We start with a 64-residue minibinder that rests its third helix against a pyridoxamine 5'-phosphate oxidase family protein from Sphingomonas.

The target sequence: MDAALTQEVSVEDQAARILDARRVMAISTVRPDGWPQTTIVGYANDGLTIYFIIFRSSQKFANIQHDDRISIAVGEEPRDLRHLEAVYAGAHVFEVTDLKQAEHAWRLLTHRHPNLTQFEVPDKAETALMCANCKHVSVLDYSQGIAGQKTIW

The starting design: MIKVLKIIKEDNPEAEKEARKLYNELRKKKEEMEKNGADDFEYDEVLDQLMLLKLYFLYFKKKR

Computed backbone of the complex, before any changes:
């Protein structure tokens, strides 16, 4: 009985699978005036922990300093609606400063984006390595019908 | 941004050439925007394209 339950695909596993298959995401940050800003960034994930790199001069970096909550969307327009897959998440974001975490994130990013294997690390004075910890996760997977929409709160 | 995402998807020698050309154009645009001031949304869009090109194309030396 417990083995059968552990073989069932959890929402977290389903979300991680979809995140594993993609390389870019849309993120929405909140400006100090409350106006949302949506941008597209490259990422790599470890389960529901997402890493991405942004310029320190960007408005999204400033937005995150003001309010660390972001919204994330990952998915593509399918050729067939029965294959629609997407992950939506709310997350808290922070800059990675721990060396071991940074090394882990860099390894994930270079695996997902193999051009980074040239040993050129983005300039830390100009860019920031960010970590998003997902909290409000929804999975959309029409291959499972309506039941494929599941939320973790 | 559509052009960058198309380049990433196609990932061929022609896409690499276009990526380098686009990177140089965007780098110059970034410098101009920083000097003259720019709309925050437009500025971030330029920065995001530059980062995506860095992640996917500008360091291609290891792929054979």

Early in that helix, Asp40 pairs with the target's Arg31, and Asp44 and Asp48 with its Lys60. Midway, the binder's Leu47, Leu50 and Met51 gather around target Phe55, while the far end lies near target Asn115 and Gln118. All structures and binding changes here are computed, and none is confirmed by experiment.

## Round 1: Leu47Tyr and Asp48Met

Together, the binder substitutions Leu47Tyr and Asp48Met are predicted to weaken binding greatly. Leu47 originally touches target Phe55 and Ser58, and Asp48 forms a salt bridge with target Lys60. The variant cannot be placed reliably. Added bulk or lost charge could be responsible, but we cannot separate them.

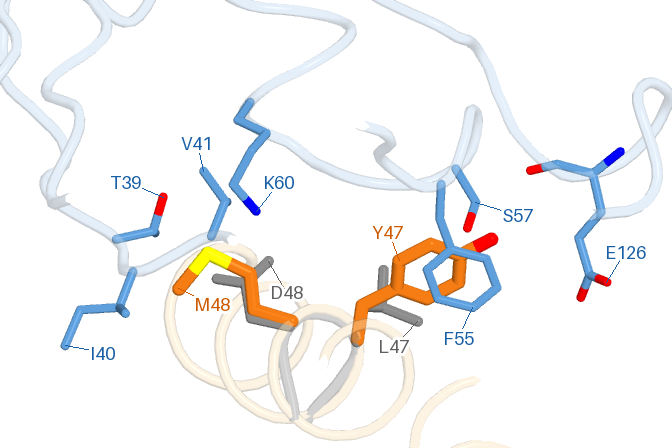
Leu47Tyr and Asp48Met overlaid on the earlier pose, with old side chains gray, new ones orange and target residues, including Phe55 and Lys60, blue. Throughout, dashed lines are the polar contacts of just the one model drawn; some don't hold up in repeat predictions, and the text doesn't count them.

## Round 2: Met1Val and Asp44Trp

Pairing Met1Val with Asp44Trp is predicted to be strongly deleterious. Beforehand, Met1 touches target Ile40, while Asp44 hydrogen-bonds to target Gln37 and the backbone of Gln59 and Lys60. Tryptophan probably cannot reproduce that network or the salt bridge, though the new pose is uncertain and valine may contribute.

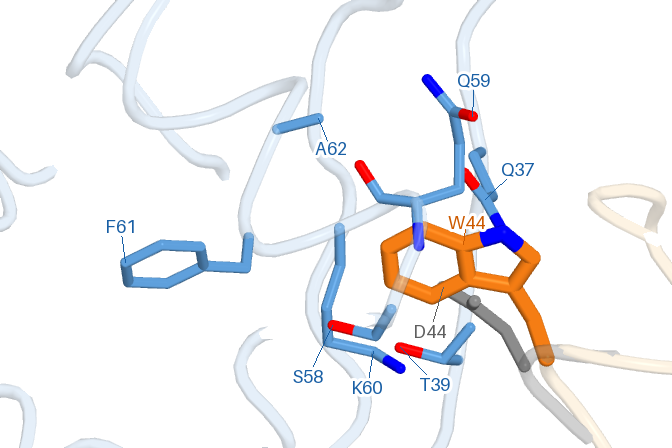
Asp44Trp overlaid on the earlier pose, near target Gln37, Gln59 and Lys60.

## Round 3: Phe41Tyr

Phe41Tyr is predicted to be neutral, so we keep the starting design. Phenylalanine lies against target Arg31 and Gln37; tyrosine, with its added hydroxyl, retains only Gln37. Elsewhere, binder Tyr59 picks up target Thr110.

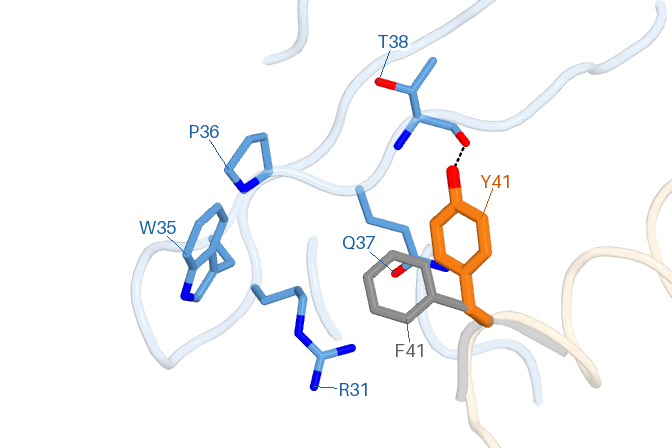
Phe41Tyr beside target Arg31, Trp35 and Gln37.

## Round 4: Met51Ser

With Met51Ser, the design is less likely to bind, by the model. Methionine reaches target Ile53, Phe55 and Thr127. Small, polar serine probably leaves that largely nonpolar patch unfilled, although there is no dependable pose to check.

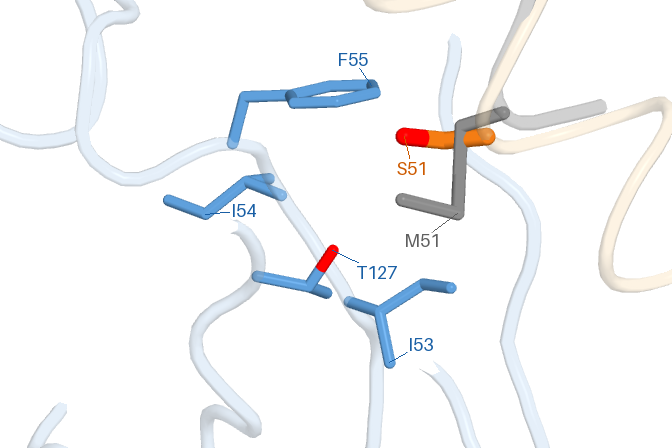
Met51Ser with target Ile53, Phe55 and Thr127.

## Round 5: Asp40Ser

Asp40Ser is predicted to improve binding, and we carry it forward. A hydrogen bond replaces the salt bridge to target Arg31, and contact with target Gln59 remains. The binder's Arg20, Tyr23 and Phe57 now meet target Phe119, while its Lys30 loses a salt bridge to target Glu126 and its Asp44 a hydrogen bond to target Gln37. These trades offer no single explanation.

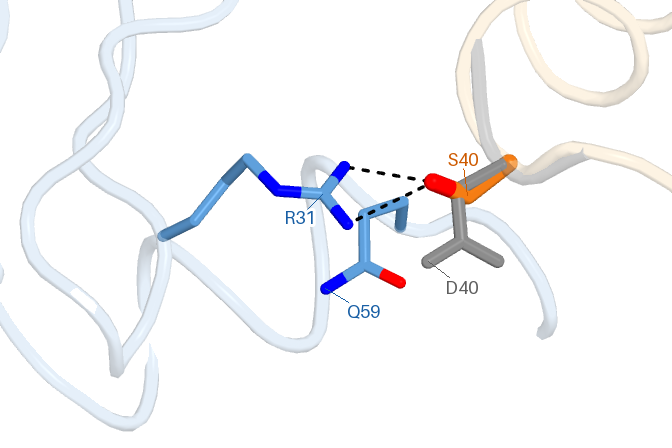
Asp40Ser beside target Arg31 and Gln59.

## Round 6: Lys30Arg and Leu58Ile

Adding Lys30Arg and Leu58Ile is predicted to strengthen binding greatly. In the second helix, Arg30 stays against target Phe55 and restores the salt bridge to Glu126, perhaps through its longer reach. Position 58 exchanges target Pro122 for the hydrophobic Trp106 and Leu116. Next door, binder Tyr59 settles against target Arg23 and Tyr43, hydrogen-bonding to the latter's backbone. Neither substitution can be credited alone, and both join Ser40 in the best design so far.

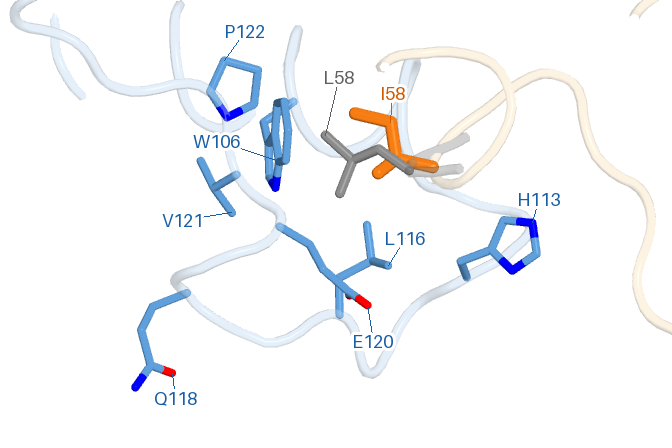
Leu58Ile among target Trp106, Leu116 and Pro122.

## Round 7: Lys63Tyr

In the binder's tail, Lys63Tyr is predicted to impair binding. Lysine only grazes target Arg112 and His113, and tyrosine finds no lasting partner, so the contacts do little to explain the setback.

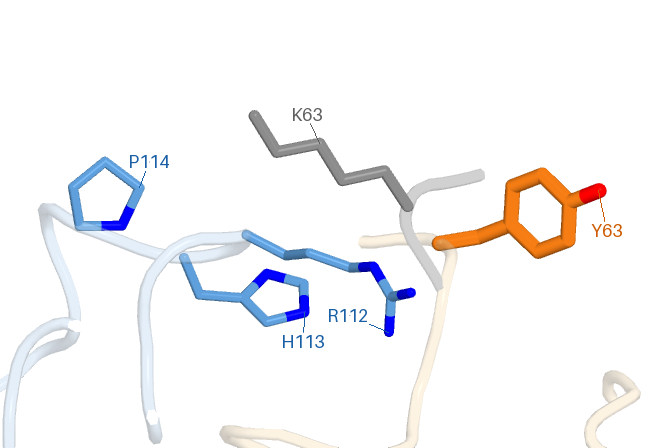
Lys63Tyr near target Arg112, His113 and Pro114.

## Round 8: Tyr56Phe

Tyr56Phe is predicted to weaken binding sharply. In the best design so far, Tyr56 has no stable target contact, whereas phenylalanine engages target Arg23, Val24, His113 and Asn115. But the binder shifts, separating its Leu50 from target Phe55 and its Met51 from target Ile54 and Thr127. The local gains seem to come at the expense of the central packing.

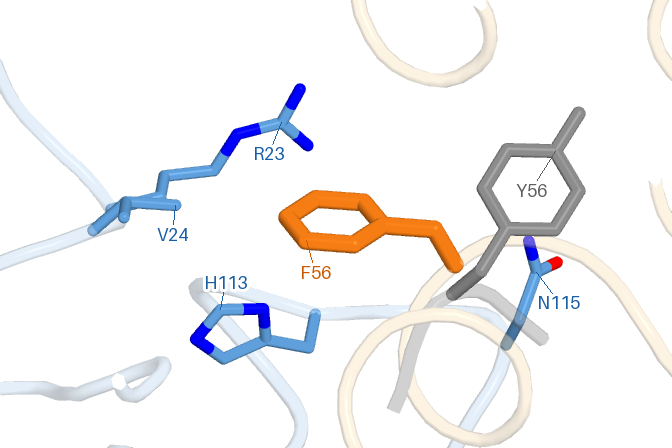
Tyr56Phe with target Arg23, Val24, His113 and Asn115.

## Round 9: Tyr56Phe and Tyr59Lys

Combining Tyr56Phe with Tyr59Lys makes the design much less likely to bind, by the model. Phe56 finds the same partners as in the previous round. Position 59 leaves target Arg23, Tyr43, Ala44 and Leu109 for Asn115 and Gln118. The pose moves again, and binder Ile58 loses target Trp106. Since Tyr56Phe is costly alone, this round cannot tell us what lysine does.

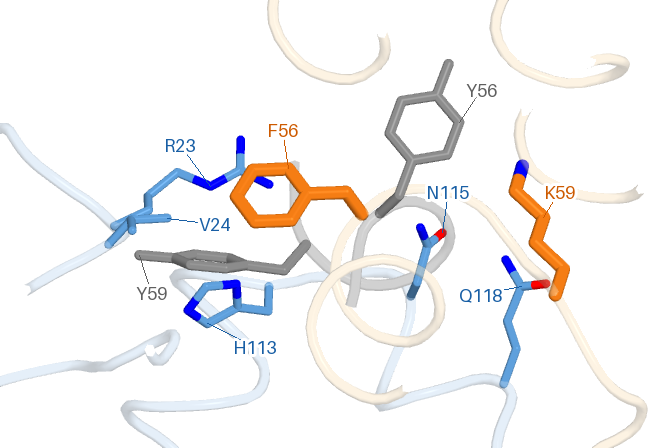
Tyr56Phe and Tyr59Lys near target Arg23, Asn115 and Gln118, with the old binder overlaid on the new pose.

## Round 10: Phe41Tyr

Phe41Tyr, now made alongside Arg30, Ser40 and Ile58, is predicted to be strongly deleterious. Here phenylalanine touches target Trp35 as well as Arg31 and Gln37, and tyrosine gives up Trp35. The starting design has no such contact to lose, which may explain why the same substitution is neutral there.

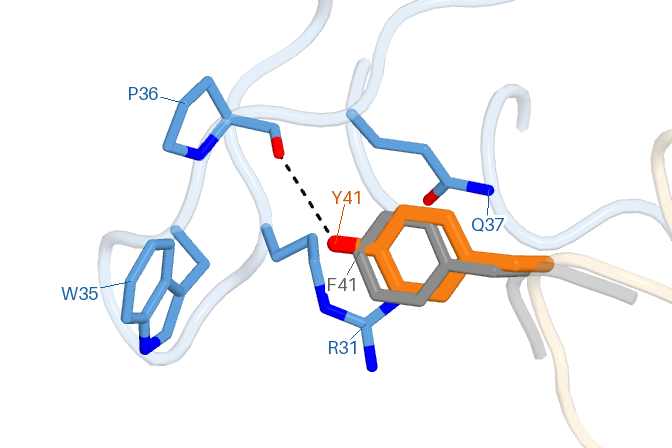
Phe41Tyr near target Arg31, Trp35, Pro36 and Gln37.

## Round 11: Phe41Thr

Phe41Thr is predicted to impair binding severely. Threonine hydrogen-bonds to target Arg31 but forfeits the ring's packing against Arg31, Trp35 and Gln37. Farther along, binder Tyr59 loses its hydrogen bond to the target backbone. A small polar group appears a poor replacement for a broad aromatic face.

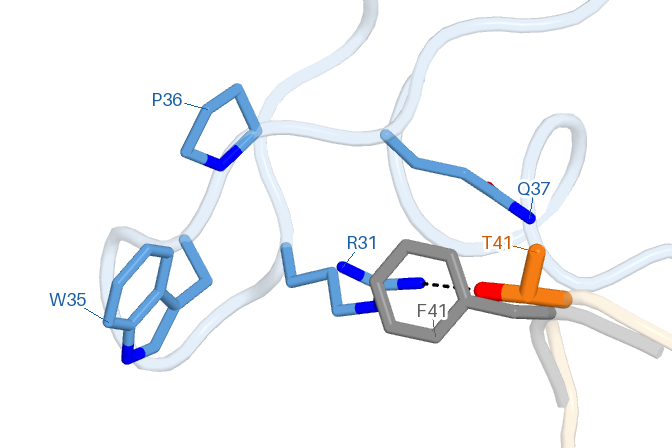
Phe41Thr beside target Arg31, Trp35 and Gln37.

## Round 12: Tyr59Lys

On its own, Tyr59Lys is predicted to weaken binding greatly. Tyrosine's packing and its hydrogen bond to target Tyr43 disappear, and lysine merely brushes target Asn115. As the binder shifts, its Ile58 and Phe60 lose contacts too, suggesting that the tyrosine anchors this end of the helix.

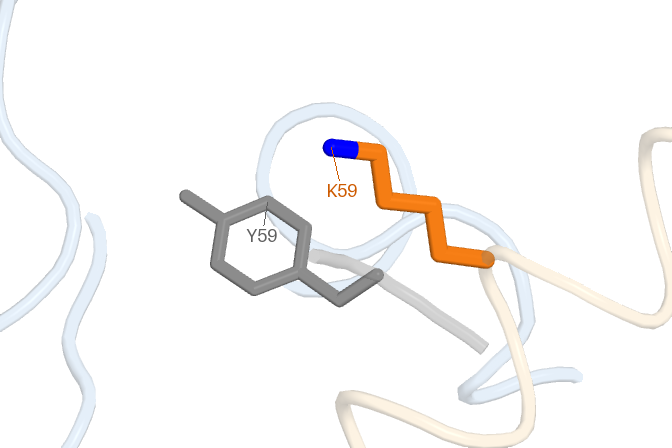
Tyr59Lys with the old binder overlaid on the new pose and no target residue close enough to draw.

## Round 13: Asp48Ala

The model finds the design far less likely to bind with Asp48Ala. Alanine still touches target Thr39, but cannot form aspartate's salt bridge to target Lys60 or its hydrogen bond to the backbone of target Ile40. The pose changes and binder Ile58 and Tyr59 lose contacts, so the carboxylate probably helps align the whole helix.

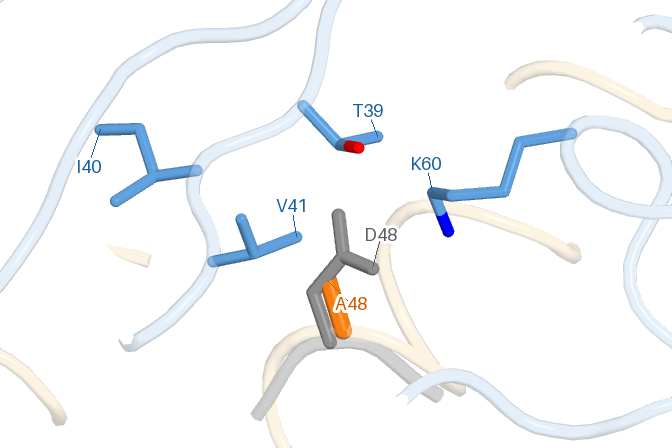
Asp48Ala with target Thr39, Ile40 and Lys60.

## Round 14: Ser40Asp

Ser40Asp, which restores the original residue, is predicted to be highly deleterious. A salt bridge to target Arg31 returns in place of the hydrogen bond, and target Gln59 stays in contact. The result agrees with round 5, though the contacts leave it unexplained. Pairing opposite charges does not guarantee a gain.

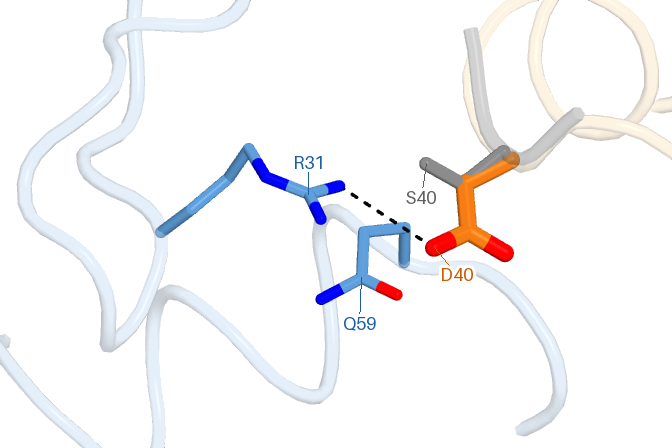
Ser40Asp beside target Arg31 and Gln59.

## Round 15: Phe60Tyr

Phe60Tyr is predicted to impair binding greatly. Phenylalanine rests on target Arg23 and Val24 and makes a backbone hydrogen bond with target Arg112. Tyrosine holds none of these, and neighbouring Ile58 and Tyr59 also lose contacts. The site may lack room or a partner for the hydroxyl.

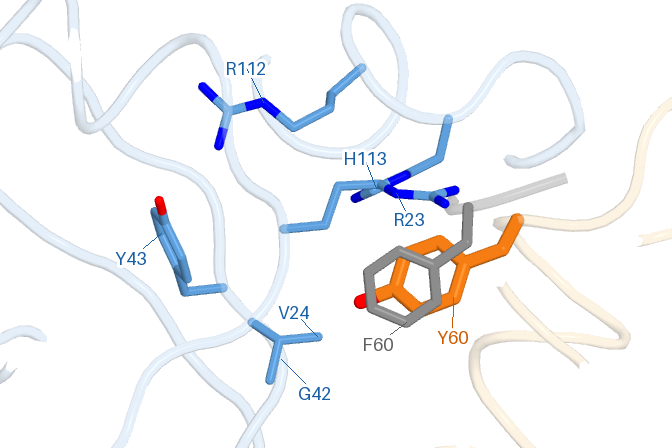
Phe60Tyr near target Arg23, Val24 and Arg112.

## Round 16: Met51Glu

With Met51Glu, binding is predicted to weaken drastically. Methionine nestles against target Ile53, Ile54, Phe55 and Thr127, whereas the variant has no trustworthy placement. Like serine, glutamate probably suits this patch poorly, with the added cost of burying a charge.

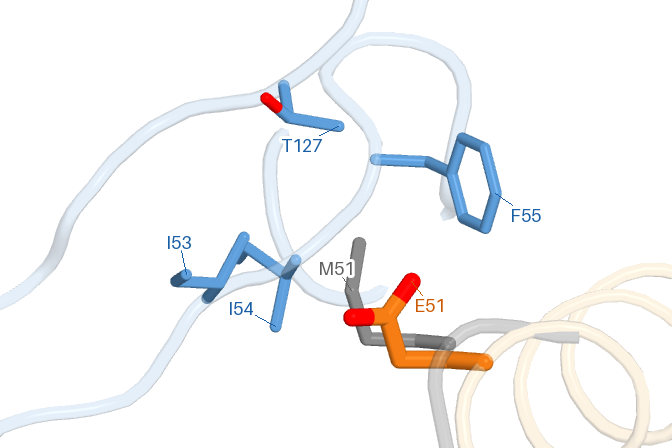
Met51Glu with target Ile53, Ile54, Phe55 and Thr127.

## The design and its target

The best design overall comes from round 6. It carries Lys30Arg, Asp40Ser and Leu58Ile, and by the model is far more likely to bind than the start.

Its sequence: MIKVLKIIKEDNPEAEKEARKLYNELRKKREEMEKNGADSFEYDEVLDQLMLLKLYFIYFKKKR

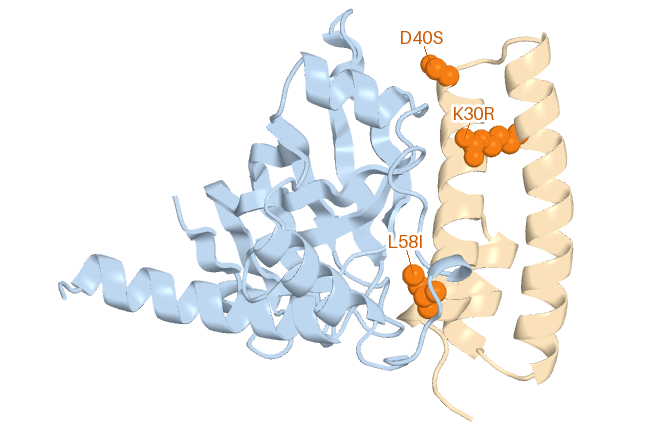
The final complex, with the target pale blue, the binder pale orange and the side chains changed by Lys30Arg, Asp40Ser and Leu58Ile as orange spheres.

So what does this target want? The predictions favor a helix whose chemistry changes along its length. Early on, they favor serine over aspartate at binder position 40, phenylalanine at 41, and aspartates at 44 and 48 to meet target Lys60 and nearby backbone. In the middle, they favor hydrophobic side chains around target Phe55: leucines sit at 47 and 50, and the clearest evidence is for methionine at 51. At the far end, they favor tyrosine at 59 and phenylalanine at 60. Isoleucine at 58, facing target Trp106, and arginine at 30, facing target Glu126, are supported as a pair.

The same predictions argue against polar residues at 51, removing the carboxylate at 48, or losing the rings at 41 and 59. Even a hydroxyl matters in this modelled interface: it is best left off positions 41 and 60, and kept on Tyr56, although that residue makes no steady contact with the target.